# Mutating a minibinder against the Bean leafroll virus major capsid protein

The target is the major capsid protein of Bean leafroll virus.

Target sequence: MVARGKRVVVRQLQTRARRRLPVVLATAPVRPQRKRRQRGRNNKPRGGNGFARRSSQVHEFVFSKDNLNGNSKGSITFGPSLSECKPLADGILKAYHEYNITNVELAYITEASSTSSGSIAYELDPHLKNTTIQSKINKFSITKSEKKKFSRKAINGQAWHDTSEDQFRILYEGNGDAKIAGSFRVTIKVLTQNPK

Starting binder sequence: NLFEELAKKLSKEEFIEVVKETYRYVKKNPYKGDKSIQKIQQNMALGLKEFYLRFRDEFSREEKRELMTYLSFFSGYSKDEEIYKLFPLIPQ

Folding the sequences together gives this model.
Amino acid sequence: MVARGKRVVVRQLQTRARRRLPVVLATAPVRPQRKRRQRGRNNKPRGGNGFARRSSQVHEFVFSKDNLNGNSKGSITFGPSLSECKPLADGILKAYHEYNITNVELAYITEASSTSSGSIAYELDPHLKNTTIQSKINKFSITKSEKKKFSRKAINGQAWHDTSEDQFRILYEGNGDAKIAGSFRVTIKVLTQNPK
Amino acid sequence: NLFEELAKKLSKEEFIEVVKETYRYVKKNPYKGDKSIQKIQQNMALGLKEFYLRFRDEFSREEKRELMTYLSFFSGYSKDEEIYKLFPLIPQ
């Protein structure tokens, strides 16, 4: 039975209810983008910093793919086909004409017995050509929580994509037993532009 | 759910502070208590829906951007389709 984290949060909130200061309105979306001091350029460089214009906002999504067994295989397709994150696929991508996933972190969270064997291989498919894994060189040990961050360039994160098109895919395949292994926790950052 | 109750009772400023504290808590606990963390995010997304509906004509442009930021973060485990429908509406 999962304990309700609300009780911990509620205790912190009760402490904060003593209104010392007004609410902070300046919680701007995280942006790594300080003013880039590019000499004499009127527009931002496309390639180096990966940002076009500052009219876009960064949106972070966190979702899971649960109930992985040691022999699980499949894919996570990022874009309008992302069924694992419907607020992105059916929400924000319906509100804009273009998007750009600039960051993805794939975290494997183990729930396996310490005696479990095997690994879960994963592979980036930036051209959306494959439904099954082609290379098993990259992998998570089934008994160990680990994470992988893919580079912005590798995920096609340097260009705007039409919200009707997927951007990239991650394929995975385990070689362990059909027993509890864990889950993926996925964190992405998404830019959007051109409201519908 | 407690976040829905708070969204109905607190001021705009007070509820945003609740959202920020919850965000910090969830970010600090990324791997342990995964199911309880998912539940917190799920419940806060419902709270943000109530918050938006309560104040919907009273948000500044910057407040709408802030709301979009937090709704994006908390909505990933939501099963409520009404939350998905907020994303096209909030920027309007």
């Amino acid at each position: 039975m999962v304990a309700r984290g609300k009780r911990v949060v509620v205790r912190q909130l009760q402490t904060r209810a003593r209104r010392r200061l007004p609410v902070v309105l300046a919680t701007a979306p995280v942006r790594p983008q300080r003013k880039r001091r590019q000499r004499g350029r009127n527009n931002k460089p496309r390639g180096g910093n990966g940002f076009a214009r500052r009219s876009s906002q960064v949106h972070e999504f966190v979702f899971s793919k649960d109930n992985l067994n040691g022999n699980s295989k499949g894919s996570i397709t990022f874009g309008p086909s992302l069924s694992e994150c419907k607020p992105l696929a059916d929400g924000i991508l319906k509100a804009y004409h273009e998007y750009n996933i600039t960051n993805v972190e794939l975290a494997y969270i183990t729930e396996a017995s310490s005696t479990s064997s095997g690994s879960i291989a994963y592979e980036l498919d930036p051209h959306l050509k494959n439904t099954t894994i082609q290379s098993k060189i990259n992998k998570f040990s089934i008994t160990k929580s680990e994470k992988k961050k893919f580079s912005r360039k590798a995920i096609n994160g340097q260009a705007w994509h039409d919200t009707s098109e997927d951007q990239f895919r991650i394929l995975y395949e385990g070689n362990g037993d059909a027993k509890i292994a864990g889950s993926f926790r996925v964190t992405i950052k998404v830019l959007t532009q051109n409201p519908k | 759910n407690l976040f829905e109750e708070l969204a109905k009772k607190l001021s705009k400023e007070e509820f945003i502070e609740v959202v920020k504290e919850t965000y910090r808590y969830v970010k600090k606990n990324p791997y342990k208590g995964d199911k309880s963390i998912q539940k917190i995010q799920q419940n806060m997304a419902l709270g943000l829906k109530e918050f938006y509906l309560r104040f919907r004509d009273e948000f500044s442009r910057e407040e709408k951007r802030e709301l979009m930021t937090y709704l994006s973060f908390f909505s990933g485990y939501s099963k409520d389709e009404e939350i998905y429908k907020l994303f096209p509406l909030i920027p309007q």

Every structure and every effect on binding described here is computed, not measured.

## Binder helices 2 and 4 at the target's strands

The first mutant, P30I/F73Y, has about the same predicted affinity as the starting design. In binder helix 2, I30 keeps the proline's backbone hydrogen bond to target R185 and adds a contact with target V62. In helix 4, Y73 does what the phenylalanine did, lying against target E60 and V62 and forming a backbone-to-backbone hydrogen bond with E60. The binder also shifts, and its K27 loses a salt bridge to target E60. The starting design remains the current lead.

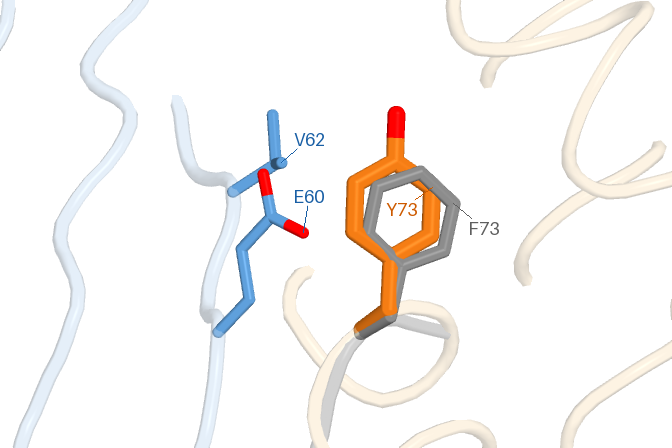
F73Y beside target E60 and V62, with the old side chain in gray, the new one in orange and target residues in blue. Throughout, dashed lines are the polar contacts of just the one model drawn; the discussion ignores those that don't recur across predictions.

## The target's N-terminal region

With E13Y/E14W/F87L, predicted affinity is again essentially unchanged. The two binder glutamates had little contact with the target, whereas Y13 hydrogen-bonds to target R31 and W14 rests against target V2, L25, A28 and P29. In helix 5, the smaller L87 still reaches target P87 and I92 but lets go of F61 and G91. Gains in one place may offset losses in the other, and none of these mutations is kept.

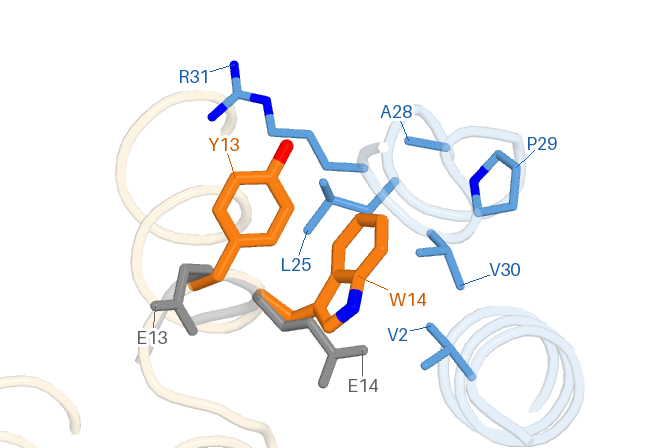
E14W and E13Y with target V2, L25, A28, P29, V30 and R31, the old binder laid onto the new pose.

I40L, in binder helix 3, makes no appreciable difference to predicted affinity. The isoleucine only grazed target K6, and the leucine has no consistent partner. Exchanging similar hydrophobic side chains probably matters little at a position so loosely involved, and I40 stays.

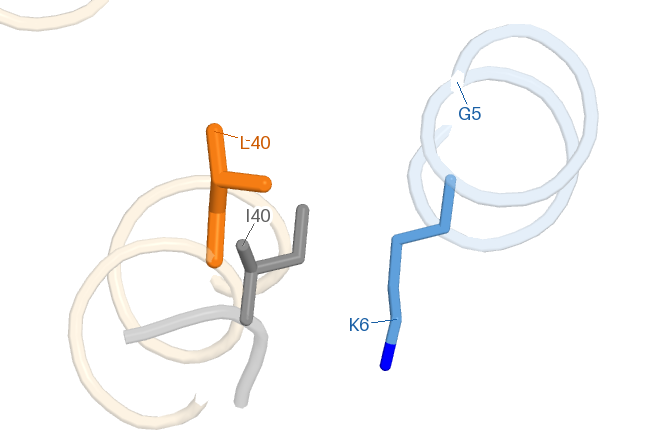
I40L shown with target G5 and K6.

## The strand surface around target V62 and R185

P30I on its own raises predicted affinity. The backbone hydrogen bond to target R185 survives, and the branched side chain adds a nonpolar contact with target V62, while binder Q38 loses its hydrogen bond to target S64. The added packing may help, as may removing a proline from a helix. The same mutation brought no net gain alongside F73Y, which suggests that the tyrosine cancels its benefit in that setting. The P30I mutant becomes the current lead.

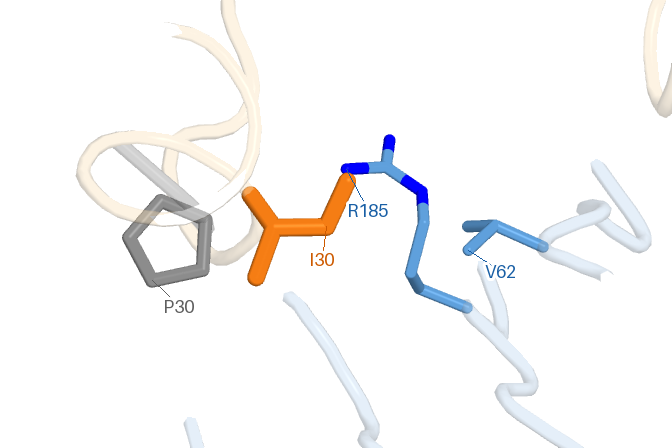
P30I shown with target V62 and R185.

F73M gives a poorer predicted binder than the current lead. Methionine retains the backbone hydrogen bond to target E60 and still touches E60 and V62, so its partners alone do not explain the drop. A flexible chain may support this strand less well than a flat ring does. As the binder moves, its Y23 loses a hydrogen bond to target E60, and its Y31 leaves target A107 and K147. The methionine is dropped.

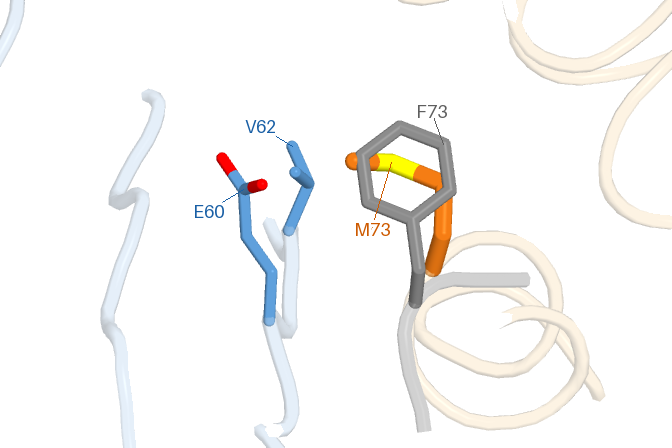
F73M next to target E60 and V62.

For Y31D/F73Y, predicted affinity rises slightly. Binder Y31 had a hydrogen bond to target E105 and lay against E105, A107 and K147. The aspartate trades these for salt bridges to target K147 and R185, while binder Y73 repeats the phenylalanine's contacts and I30 slips off target V62. Placing an acid near two basic side chains is a plausible source of the small gain, although Y31D is not tested alone. Both mutations join P30I in the current lead.

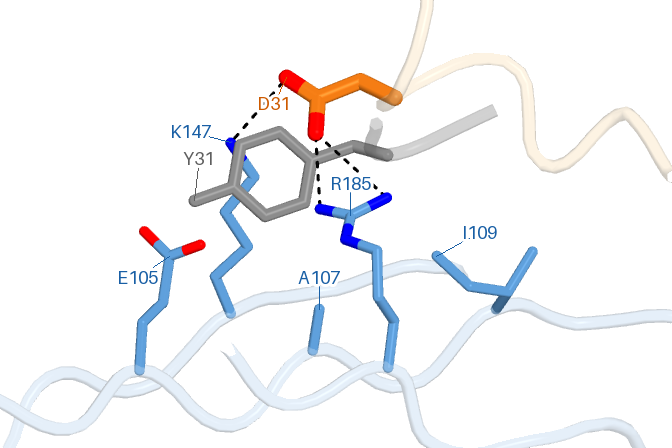
Y31D among target E105, A107, I109, K147 and R185.

## The binder's loop and helix 5

The calculation rates Y77F/Y84I about level with the current lead. In the binder's loop, F77 still covers target V62, F63 and S64, but the tyrosine's hydrogen bond to S64 is gone. In helix 5, I84 meets the same target residues as Y84 did: K86, P87 and D90. Neither tyrosine hydroxyl appears essential, but the mutations are not carried forward.

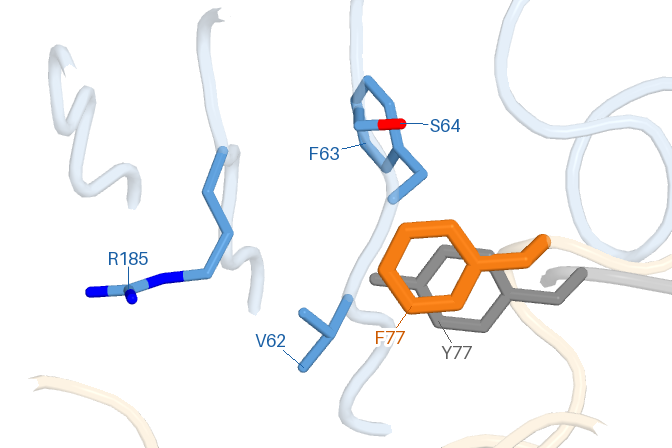
Y77F with target V62, F63, S64 and R185.

## Binder helix 2 and the target's N-terminal region

Y25T leaves predicted affinity about where it was. Binder Y25 has no lasting target contact in the current lead, and the threonine finds target V9 in a shifted pose. Helix 1 picks up contacts too, while binder F87 loses touch with target P87. The rearrangement yields no net benefit, so Y25 stays.

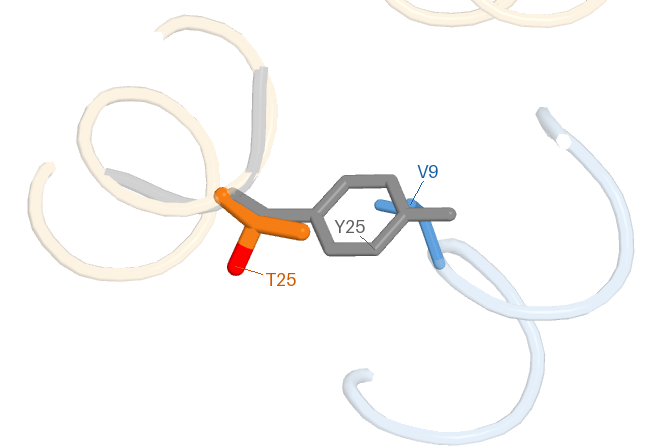
Y25T and target V9, with the old binder superposed on the new pose.

N1I/E21Y/I30D is neither favored nor disfavored by the calculation. Binder positions 1 and 21 had little contact before. Now I1 lies against target L13, R18 and L21, and Y21 against target P22, V23 and V24, each with hydrogen bonding to the target backbone. Binder D30 keeps the backbone hydrogen bond to target R185 and forms a salt bridge with it, but neighboring D31 loses its own bridges to target K147 and R185. The adjacent acids may compete for the same positive patch. The current lead is unchanged.

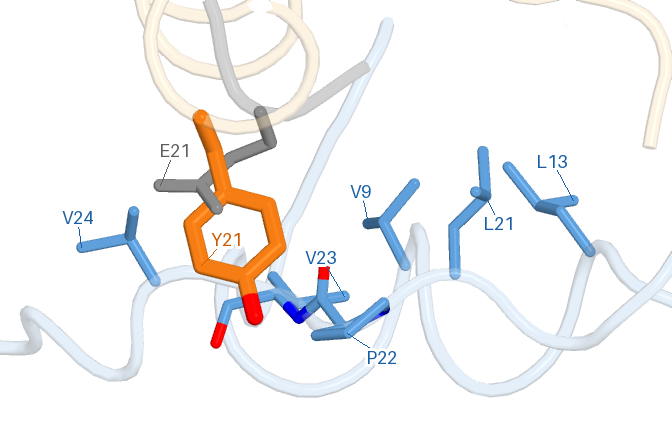
E21Y with target V9, L13 and L21 through V24.

## Binder helices 4 and 5, from target H59 to Y96

Predicted affinity holds roughly steady with R65H/M68Y/Y84T. Binder R65 hydrogen-bonded to target R54 and Q57, whereas the histidine simply leans on target S56. Binder Y68 keeps the methionine's contact with target H59 and extends to I92. The short T84 retains target P87 and D90 but no longer reaches K86. These exchanges may balance out, and none is adopted.

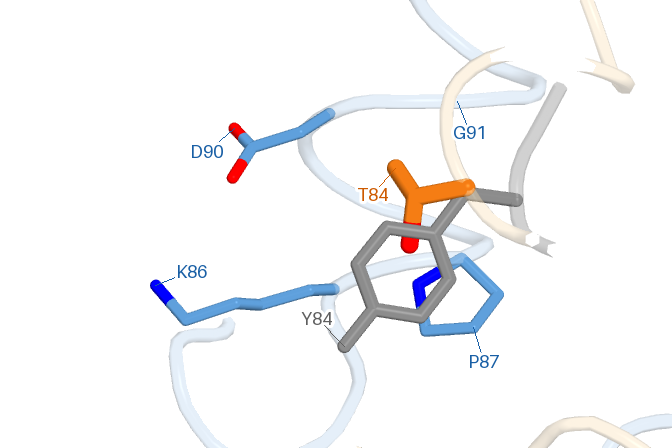
Y84T facing target K86, P87, D90 and G91.

Q38E/M68L/P91V is a better predicted binder. In helix 5, P91 only brushed target Y96, while the valine settles against both A95 and Y96. Binder L68 preserves the contact with target H59. Binder Q38 hardly met target S64, and E38 sits near target D66, a pairing of like charges that would ordinarily be unfavorable. The new hydrophobic packing at position 91 is a reasonable explanation, but the three effects cannot be separated. All three mutations enter the current lead.

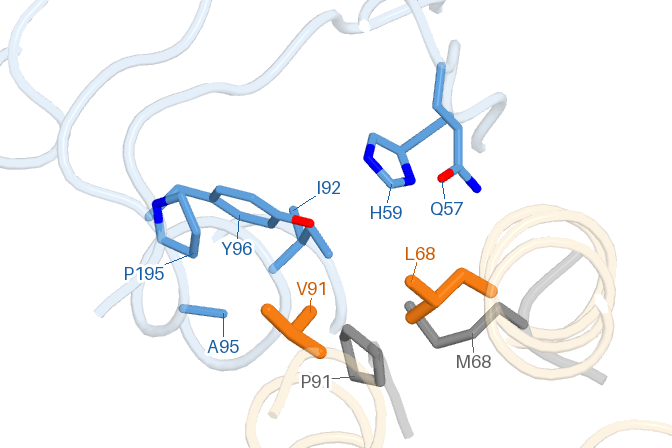
M68L and P91V with target Q57, H59, I92, A95, Y96 and P195.

With F3L/F87Y/V91F, predicted affinity falls sharply. Binder L3 touches target L21, where F3 had skimmed L13. Binder Y87 keeps the contacts with target P87, G91 and I92, and F91 adds target I92 to the valine's A95 and Y96. Elsewhere, binder K35 loses a salt bridge to target D66, R65 loses its backbone hydrogen bond to target Q57, and L68 leaves target H59. An extra hydroxyl and a larger ring may crowd this largely nonpolar patch and displace the binder, although no single mutation can be blamed. The mutant is set aside.

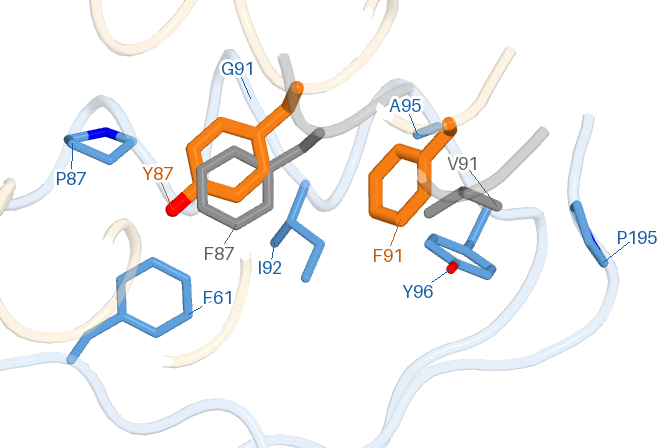
F87Y and V91F among target F61, P87, G91, I92, A95, Y96 and P195.

I40E/S72K/S75F is strongly disfavored by the calculation. In the current lead, binder I40 is only marginally in contact with target L21, but the helix 4 serines sit against the target, S72 at H59 and F61, and S75 at P87. The mutant cannot be placed reliably on the target, so there are no new contacts to interpret. One inference is that lysine and phenylalanine need more room than these serine sites offer. None of the mutations is kept.

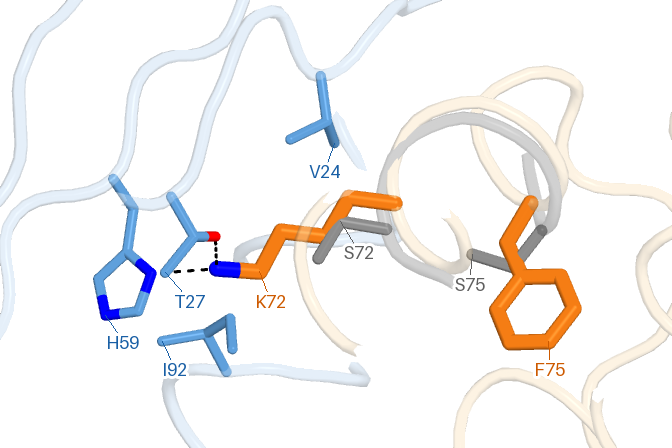
S72K and S75F with target V24, T27, H59 and I92, the old binder overlaid on the new pose.

For I30Q/R65G/V91D, predicted affinity decreases. Binder Q30 maintains the interactions with target R185 and also reaches V62. G65 gives up the arginine's hold on target Q57, and glycine tends to weaken a helix. D91 hydrogen-bonds to target Y96 but loses A95, bringing a charge to a site that valine filled with nonpolar atoms. Binder D31 also loses its salt bridge to target R185, and L68 parts from target H59. Any of these changes could contribute, and the current lead stands.

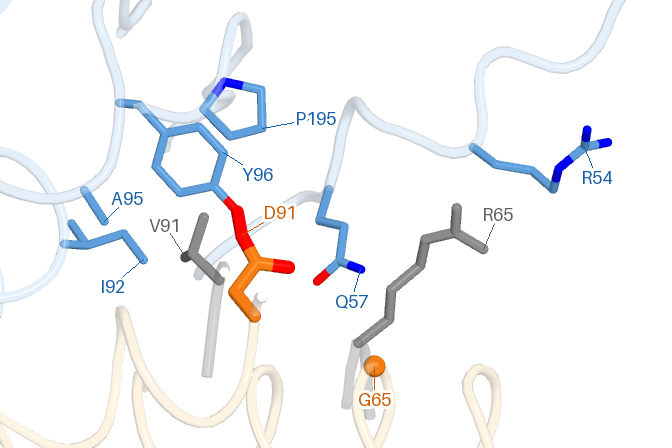
V91D and R65G with target R54, Q57, I92, A95, Y96 and P195.

## Around target E60 and the helix at D90

K27A has little effect on predicted affinity. Removing this helix 2 lysine eliminates a salt bridge to target E60, and the alanine meets target R36 instead. Binder L2 gains contacts in the target's N-terminal region, while L68 loses target H59. The salt bridge seems dispensable or readily compensated, but K27 is retained.

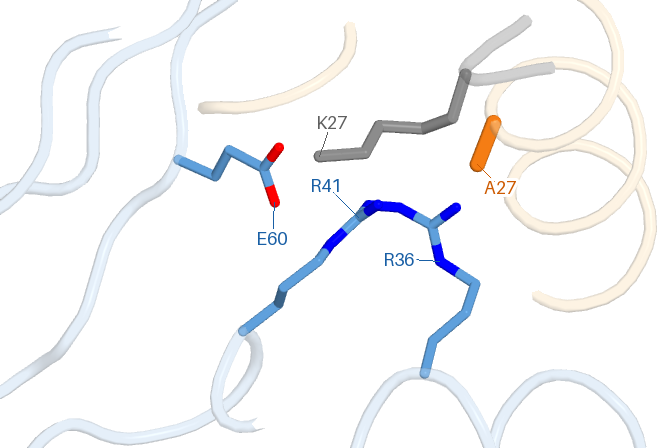
K27A with target R36, R41 and E60.

Y23K/Y73F/Y84S comes out about equal to the current lead in predicted affinity. Binder position 23 scarcely reaches target E60 with either side chain, and F73 preserves the tyrosine's interactions with target E60 and V62. Binder S84 covers less than the tyrosine did, but it stays against target D90 and hydrogen-bonds to the backbone of K86. This again suggests that position 84 is permissive. The mutations are not taken forward.

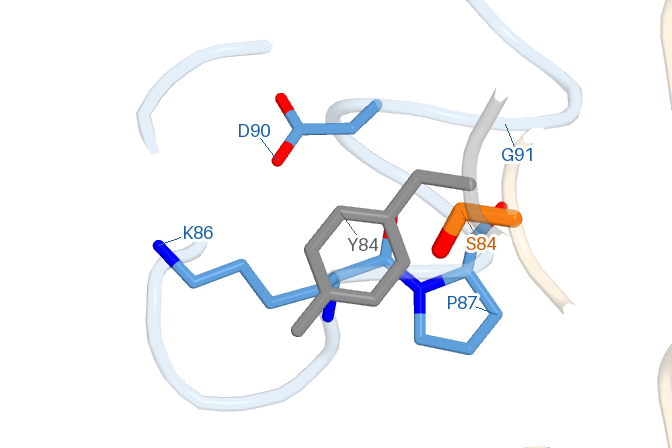
Y84S beside target K86, P87, D90 and G91.

## The whole interface

The best design overall carries P30I/Y31D/Q38E/M68L/F73Y/P91V, and its predicted affinity is far higher than that of the starting design. Its interface is modelled with confidence.

Final binder sequence: NLFEELAKKLSKEEFIEVVKETYRYVKKNIDKGDKSIEKIQQNMALGLKEFYLRFRDEFSREEKRELLTYLSYFSGYSKDEEIYKLFPLIVQ

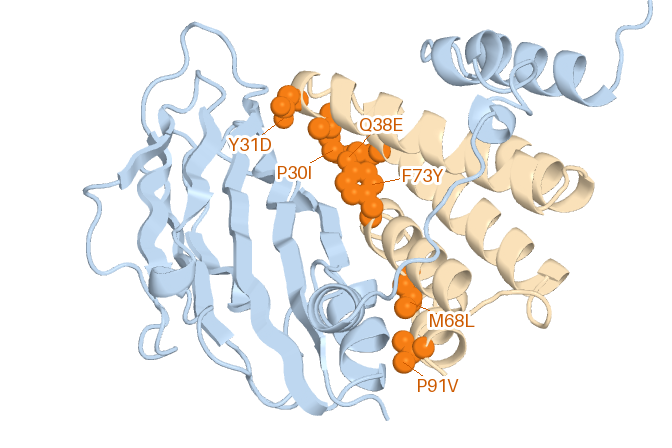
The final complex, with the target in pale blue, the binder in pale orange and side chains that differ from the start as orange spheres.

The predictions favor a binder that covers the target's strand from H59 to S64 and the neighboring surface from K86 to Y96. Along the strand, binder position 73 is best served by an aromatic ring, phenylalanine or tyrosine, and either ring appears acceptable at 77. Leucine at 68 and arginine at 65 maintain contact with target H59 and Q57. The favored designs all keep small serines at 72 and 75.

In binder helix 5, the preferred combination is phenylalanine at 87 and a compact hydrophobic valine at 91, while position 84 accepts varied side chains. In helix 2, the predictions favor isoleucine at 30 and an aspartate at 31 facing target K147 and R185.

Methionine at binder position 73 is disfavored on its own. The other warnings come from combined mutations and are less certain: avoid bulky residues at 72 and 75, tyrosine at 87 together with a large ring at 91, and an acid at 91 together with glycine at 65. Extra contacts with the target's N-terminal region come and go as the pose changes, and they bring no consistent gain in predicted affinity.